Engineer: A tyrosine on a proline-rich helical stretch marks this site on a muconolactone isomerase domain-containing protein from Bacteroidota. The binder is a nanobody, numbered sequentially rather than by an antibody scheme.

Target: MMKDIYLVHITLPDVFTPKFYALIPPHRNKINELLEQGVIRSYSLDMERKNIWVFIEGISEQEVMDILSTFPIIKEVKVNITELAYFDSAPINFPDLIMN

Starting nanobody: QVQLQESGGGLVQPGGSLRLSCAASGFTFSIYGMYWVRQAPEKGLEWVSTIALDDGETYYKESVKGRFTVSRDNAKNTLYLQMNSLKPEDAAQYYCATMMQSGGHPWTDYRGQGTQVTVSS

Structure prediction before any mutation:
């Protein structure tokens, strides 16, 4: 079964309020769950903590938006969704290990 | 400096209850979100629950929803975790924690020494 891949660019707030900080732990937990399920293929944060780039699998942009709506930080960030024409990545080989 | 001290852990049978407490000092407790993480032997840290600035904004890991309740008393600078219907899978060292900007990093977490929860039949 082949799903499309979407690149989602998430722009974090210029200033982190205490309320925003409180959302980070549950957000990281949601991301970890989605990584374990293979729904998210990768998740990156820049050094200045301004941008997140995530590759999300979905059958449609609507499914991707539905997934994003479950992110605890969603109402505090800006998102831009780009459907990709193709996606390649280097294979990860971890014999007898579970990637965390 | 931020100081967090957990207490209330212990040995309990499956189905039992415990209430964890976390005494906080060294920061303005009432304006920071607080959370619980746990670590079982040979496992990484696992987020359990978060409470934002008041009891109205709580979040739970799916496996503990309906069984655990996080709360806070800002007048006492104390965070709580009420754990009901405990399962063997809940056995772990429990830490309270907070996240704030420190040392040039936008995200730094602080946590206490932890309190042990053991669930045995």
């Amino acid at each position: 079964m082949m799903k499309d891949i979407y690149l989602v660019h998430i722009t974090l707030p210029d200033v982190f309020t205490p309320k925003f900080y409180a959302l980070i732990p549950p957000h990281r937990n949601k991301i970890n769950e989605l990584l374990e399920q293979g729904v998210i293929r990768s998740y990156s944060l820049d050094m200045e903590r301004k941008n997140i780039w995530v590759f999300i699998e979905g059958i449609s942009e609507q499914e991707v938006m539905d997934i994003l709506s479950t992110f605890p930080i969603i109402k505090e960030v800006k998102v831009n969704i780009t459907e990709l024409a193709y996606f390649d990545s280097a294979p990860i080989n971890f014999p007898d290990l579970i990637m965390n | 400096q931020v100081q967090l001290q957990e207490s209330g852990g212990g040995l309990v049978q499956p189905g039992g209850s415990l209430r964890l407490s976390c005494a906080a000092s060294g920061f303005t407790f009432s304006i920071y979100g607080m959370y619980w993480v746990r670590q079982a032997p040979e496992k990484g840290l696992e987020w359990v629950s978060t409470i934002a600035l008041d009891d109205g904004e709580t979040y739970y890991k799916e496996s503990v929803k309906g069984r655990f309740t996080v709360s806070r008393d800002n007048a006492k600078n104390t965070l709580y975790l009420q754990m009901n219907s405990l399962k063997p899978e809940d056995a772990a060292q429990y830490y309270c924690a907070t996240m704030m900007q420190s040392g040039g990093h936008p995200w730094t977490d602080y946590r206490g020494q932890g309190t042990q929860v053991t669930v045995s039949s």

Analyst: That tyrosine is target Y21, which meets the nanobody's CDR3. CDR2 reaches target P18 and K19, while binder Y35, W47 and Y59 cover target P25 and P26. All structures and binding changes here are computed, not measured. Each variant is compared with its parent, the best design so far.

Engineer: How do M99→E and Q101→E in CDR3 affect the favourability of binding?

Analyst: It is predicted to fall sharply. M99 rests against target Y21, I24 and P25, and Q101 grazes Y21. The variant has no reliable pose, but carboxylates plausibly suit this largely nonpolar patch poorly.

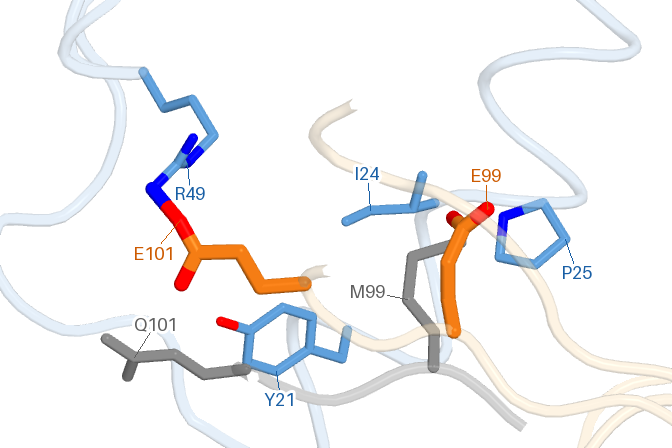
M99→E and Q101→E by target Y21, I24, P25 and R49, with old side chains gray, new ones orange and target residues blue. Each close-up shows one of several predicted models, with close polar atoms joined by dashes; the text follows the consensus of the predictions, so the two can differ.

Engineer: What is the expected outcome of M99→E with P106→G?

Analyst: Probably diminished binding. P106, also in CDR3, touches target R49 and makes a backbone hydrogen bond to target Y21. With the new pose uncertain, neither substitution can be blamed alone.

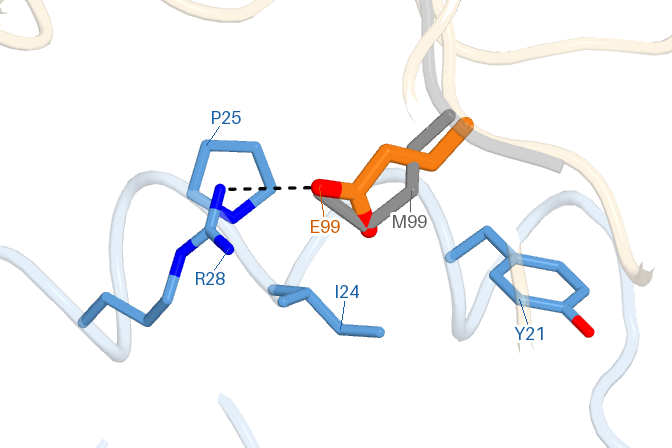
M99→E by target Y21, I24, P25 and R28.

Engineer: Does P106→G alone strengthen or weaken the complex?

Analyst: It strengthens the modelled complex, and this becomes the parent. Glycine keeps the bond to target Y21, Q101 settles against that ring, and binder H105 gains target D14 and F16, although binder T50 and W107 lose some packing. Removing proline's constraint may let CDR3 fit better. This also implicates E99 in the previous loss.

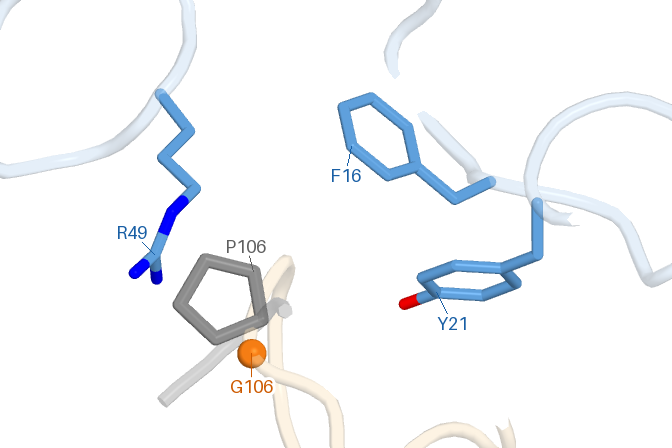
P106→G by target F16, Y21 and R49.

Engineer: Could G33→L in CDR1 with Y59→G in CDR2 boost binding?

Analyst: No, a large reduction is predicted, with no dependable pose. Glycine removes the ring lying on target L23 and P26, while leucine adds bulk where G33 skims target A22. Either could be costly.

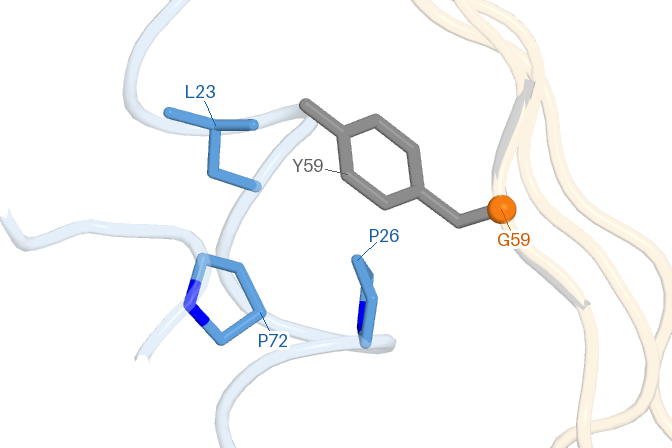
Y59→G, overlaid on the parent's pose, by target L23, P26 and P72.

Engineer: Predict the effect of T50→W and E57→W, both in CDR2, on complex formation.

Analyst: It is predicted to be strongly disfavoured. T50 sits against target P26, and E57 lies at the edge of target K19. Two bulky indoles may crowd the helix, though no trustworthy pose confirms that.

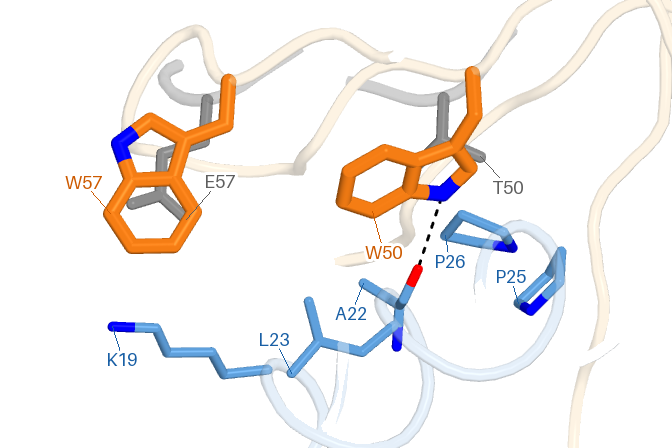
T50→W and E57→W by target K19, A22, L23, P25 and P26.

Engineer: Is binding diminished with E57→S and, in CDR3, H105→R?

Analyst: No, it is predicted to stay about level, so the parent stays. Like histidine, arginine hydrogen-bonds to the backbone of target P13, D14, E48 and R49 and leans on F16 and R49, adding target K50. Both can donate hydrogen bonds, which probably suits these loops. S57 gives up only a marginal contact.

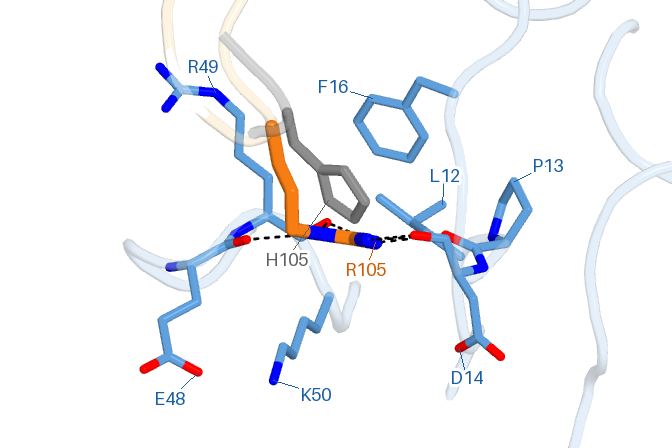
H105→R by target P13, D14, F16, E48, R49 and K50.

Engineer: What happens to the favourability of binding with M99→Y and H105→Y?

Analyst: It drops steeply in the prediction. Y99 keeps methionine's packing and adds target Y21. Y105, however, loses target P13, D14 and F16, and G106 loses its bond to Y21. That points toward position 105, where a phenol may be unable to bridge both target loops.

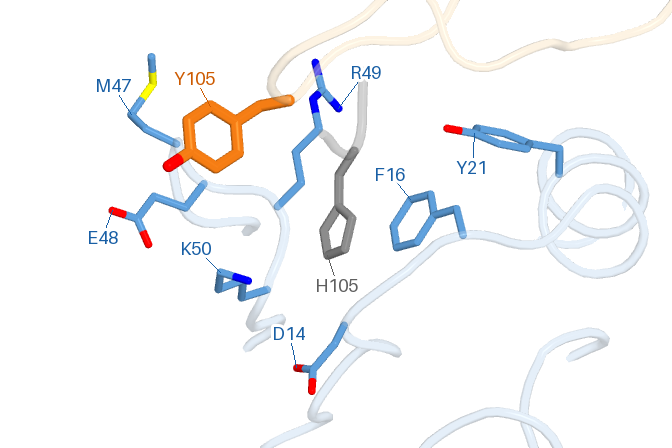
H105→Y by target D14, F16, Y21, E48 and R49.

Engineer: What should I expect from M99→E with H105→R?

Analyst: Much weaker predicted binding, and no settled pose. Since R105 is tolerated alongside S57, suspicion falls on placing an acid against target I24 and P25.

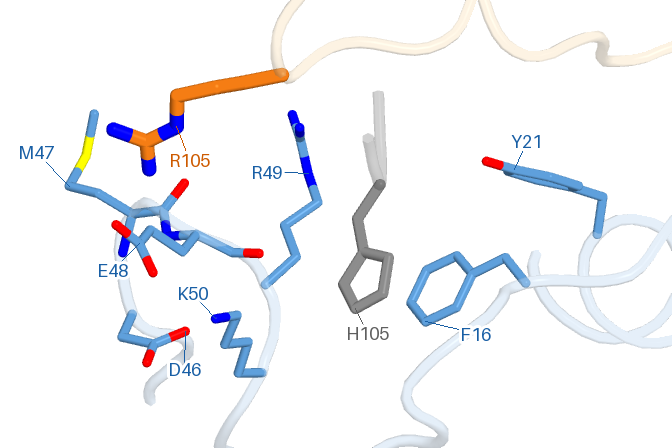
H105→R, overlaid on the parent's pose, by target F16, Y21, E48 and R49.

Engineer: Do Y35→S in CDR1 and D54→P in CDR2 strengthen or weaken the complex?

Analyst: They weaken it in the model. Serine hardly reaches target P25, which the tyrosine covers, while P54 gains packing against target K19. Aromatic rings pair well with proline, so losing that pairing may outweigh the gain.

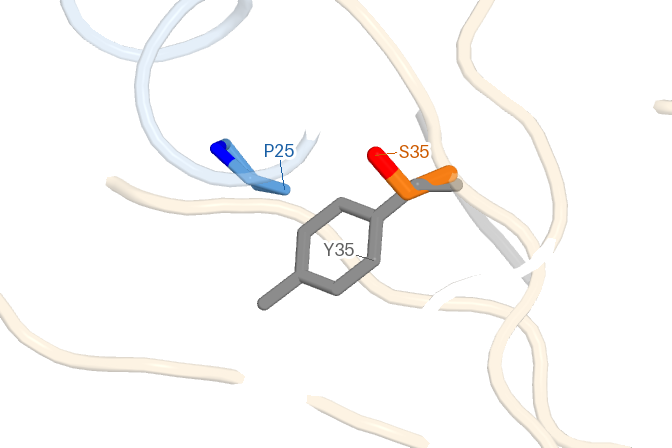
Y35→S by target P25.

Engineer: Could L53→I in CDR2 with Q101→F boost binding?

Analyst: No, binding is expected to fall greatly. L53 meets target P18, and Q101 meets target Y21. Both replacements are hydrophobic but differ in shape from the originals, and without a credible pose the contacts cannot explain the loss.

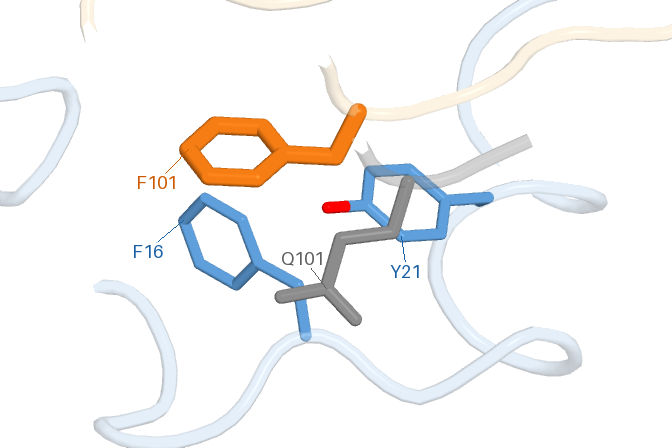
Q101→F by target F16 and Y21.

Engineer: What is the prediction for complex formation with W107→D in CDR3?

Analyst: It is predicted to be disfavoured. Aspartate gains a hydrogen bond to target Y21 and a salt bridge to target R49, but leaves I24. Binder M99 also loses target P25, and H105 loses target D14 and F16. The new polar bonds apparently cannot replace a broad ring that supports the surrounding packing.

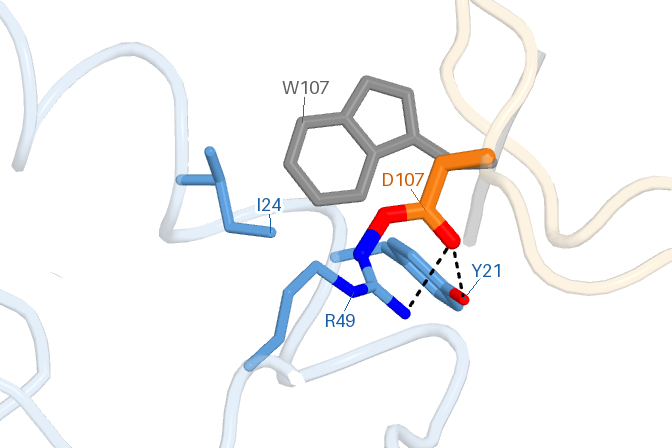
W107→D by target Y21, I24 and R49.

Engineer: Is binding diminished in the G106→L variant?

Analyst: Yes, predicted binding is diminished. The backbone bond to target Y21 disappears, and H105 loses its hold on target D14, F16 and E48. Leucine's branched bulk may displace the loop.

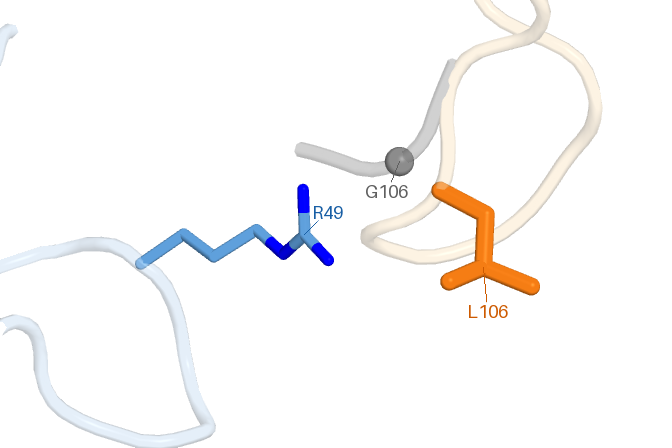
G106→L by target R49.

Engineer: How is the favourability of binding affected by I31→E in CDR1 with M99→R?

Analyst: It is predicted to rise, and both carry forward. Position 31 only brushes target P18 either way. R99 keeps target P25 and trades I24 for Y21, while L53 gains target K19 and H105 adds a backbone bond to target R49. Arginine's long stem may pack like methionine, with its cation suiting the aromatic ring, though its effect is not isolated.

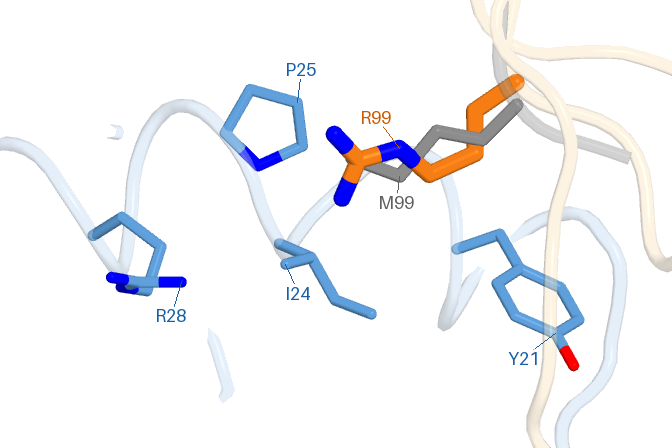
M99→R by target Y21, I24, P25 and R28.

Engineer: What is the expected result of D54→W with R99→M?

Analyst: Diminished binding is expected. Neither residue at 54 holds a stable contact. Methionine returns from target Y21 to I24, and H105 loses its added bond. Because E31 remains, this suggests that arginine drives the preceding gain.

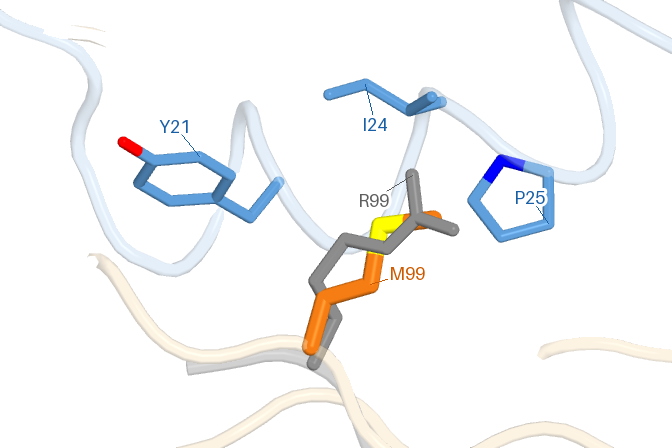
R99→M by target Y21, I24 and P25.

Engineer: Do L53→P and R99→K strengthen or weaken the complex?

Analyst: They are predicted to strengthen it, giving a new parent. K99 keeps the positive charge and lies along target I24 and P25. P53 touches target P18 as well as K19. Binder A52 now meets that lysine, binder D55 forms a salt bridge with it, and T50 regains target A22. Proline may steady CDR2, but the credit belongs to the pair.

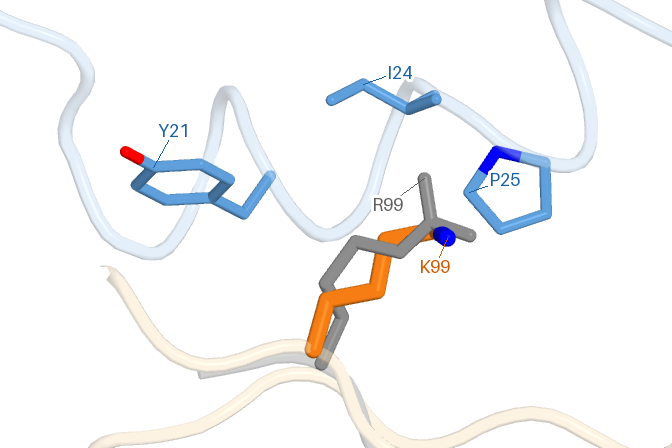
R99→K by target Y21, I24 and P25.

Engineer: Could H105→R with W107→F boost binding?

Analyst: No, computed binding stays about level, and neither is kept. Arginine preserves the backbone bonds except that to target E48. Phenylalanine loses target R49 but still covers Y21 and I24, so a smaller aromatic seems adequate.

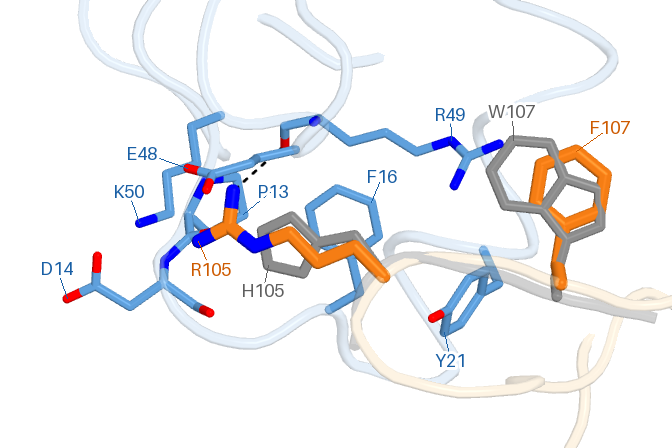
H105→R and W107→F by target P13, D14, F16, Y21, E48 and R49.

Engineer: Predict how Y35→I and P53→A affect complex formation.

Analyst: It is predicted to be heavily disfavoured. The substitutions remove one ring from target P25 and another from target P18 and K19. Lost packing is plausible, but the variant cannot be placed reliably.

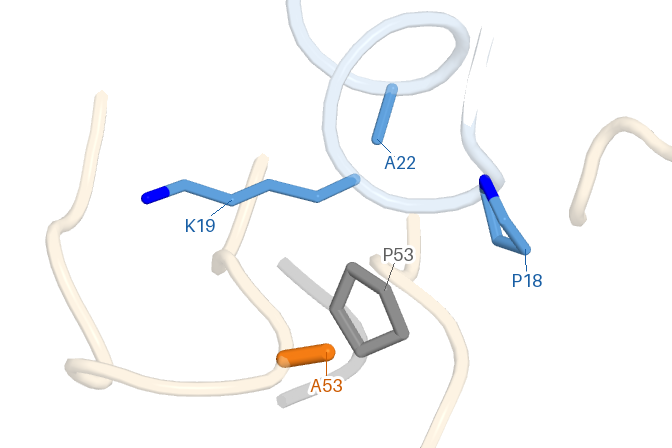
P53→A by target P18, K19 and A22.

Engineer: Is binding diminished with E57→W and H105→I?

Analyst: Yes, greatly, according to the prediction. W57 spreads over target K19, A22 and L23 but forfeits a salt bridge to K19. Isoleucine's side chain cannot hydrogen-bond and only skims target M47 and R49, and G106 loses its bond to Y21. Extra hydrophobic surface seems a poor exchange for these polar links.

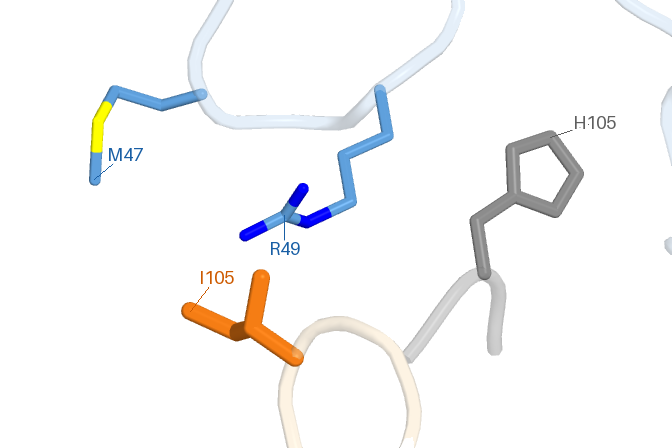
H105→I by target M47 and R49, with the parent overlaid on the variant's pose.

Engineer: How do G104→L and G106→K in CDR3 affect the favourability of binding?

Analyst: It is essentially unaffected in the model, so the parent stands. Position 104 shifts from grazing target Y21 to grazing target D14. K106 keeps the backbone bond to Y21, so glycine is not essential. An unbranched side chain may fit where leucine does not.

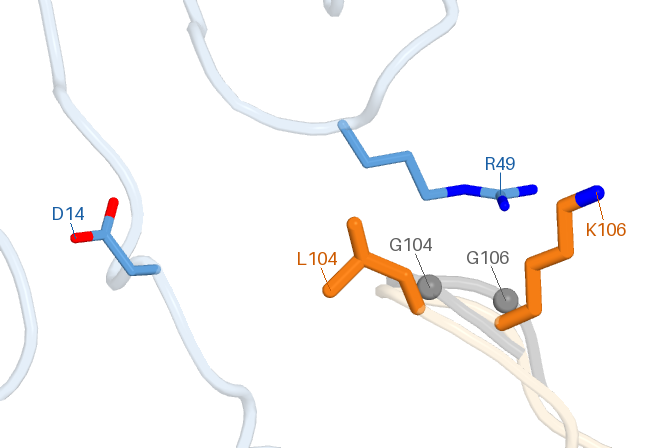
G104→L and G106→K by target D14 and R49.

Engineer: Which design ranks best overall?

Analyst: The one carrying I31→E, L53→P, M99→K and P106→G, which is predicted to bind far better than the start.

Its sequence: QVQLQESGGGLVQPGGSLRLSCAASGFTFSEYGMYWVRQAPEKGLEWVSTIAPDDGETYYKESVKGRFTVSRDNAKNTLYLQMNSLKPEDAAQYYCATKMQSGGHGWTDYRGQGTQVTVSS

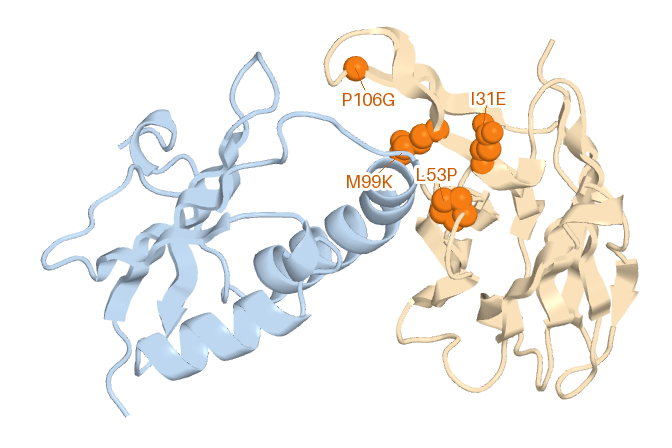
The final complex, with the target pale blue, the binder pale orange and side chains that differ from the start as orange spheres.

Engineer: What does this target want from a binder?

Analyst: Around target Y21, I24 and P25, the predictions favour a long, positively charged side chain at binder position 99 and an aromatic at 107. They favour histidine or arginine at 105, bonding to the backbone of both target loops, and a residue at 106 that keeps the backbone bond to Y21 without proline's rigidity.

Along the helix, the favoured design lays Y35, W47 and Y59 over target P25 and P26, sets P53 against target P18, and surrounds target K19 with the acidic D54, D55 and E57.

The predictions argue against acids at 99 or 107 and leucine at 106. With less certainty, because the evidence comes from paired substitutions, they also discourage tyrosine or isoleucine at 105, removing the rings at 35 or 59, and tryptophan at 50 or 57.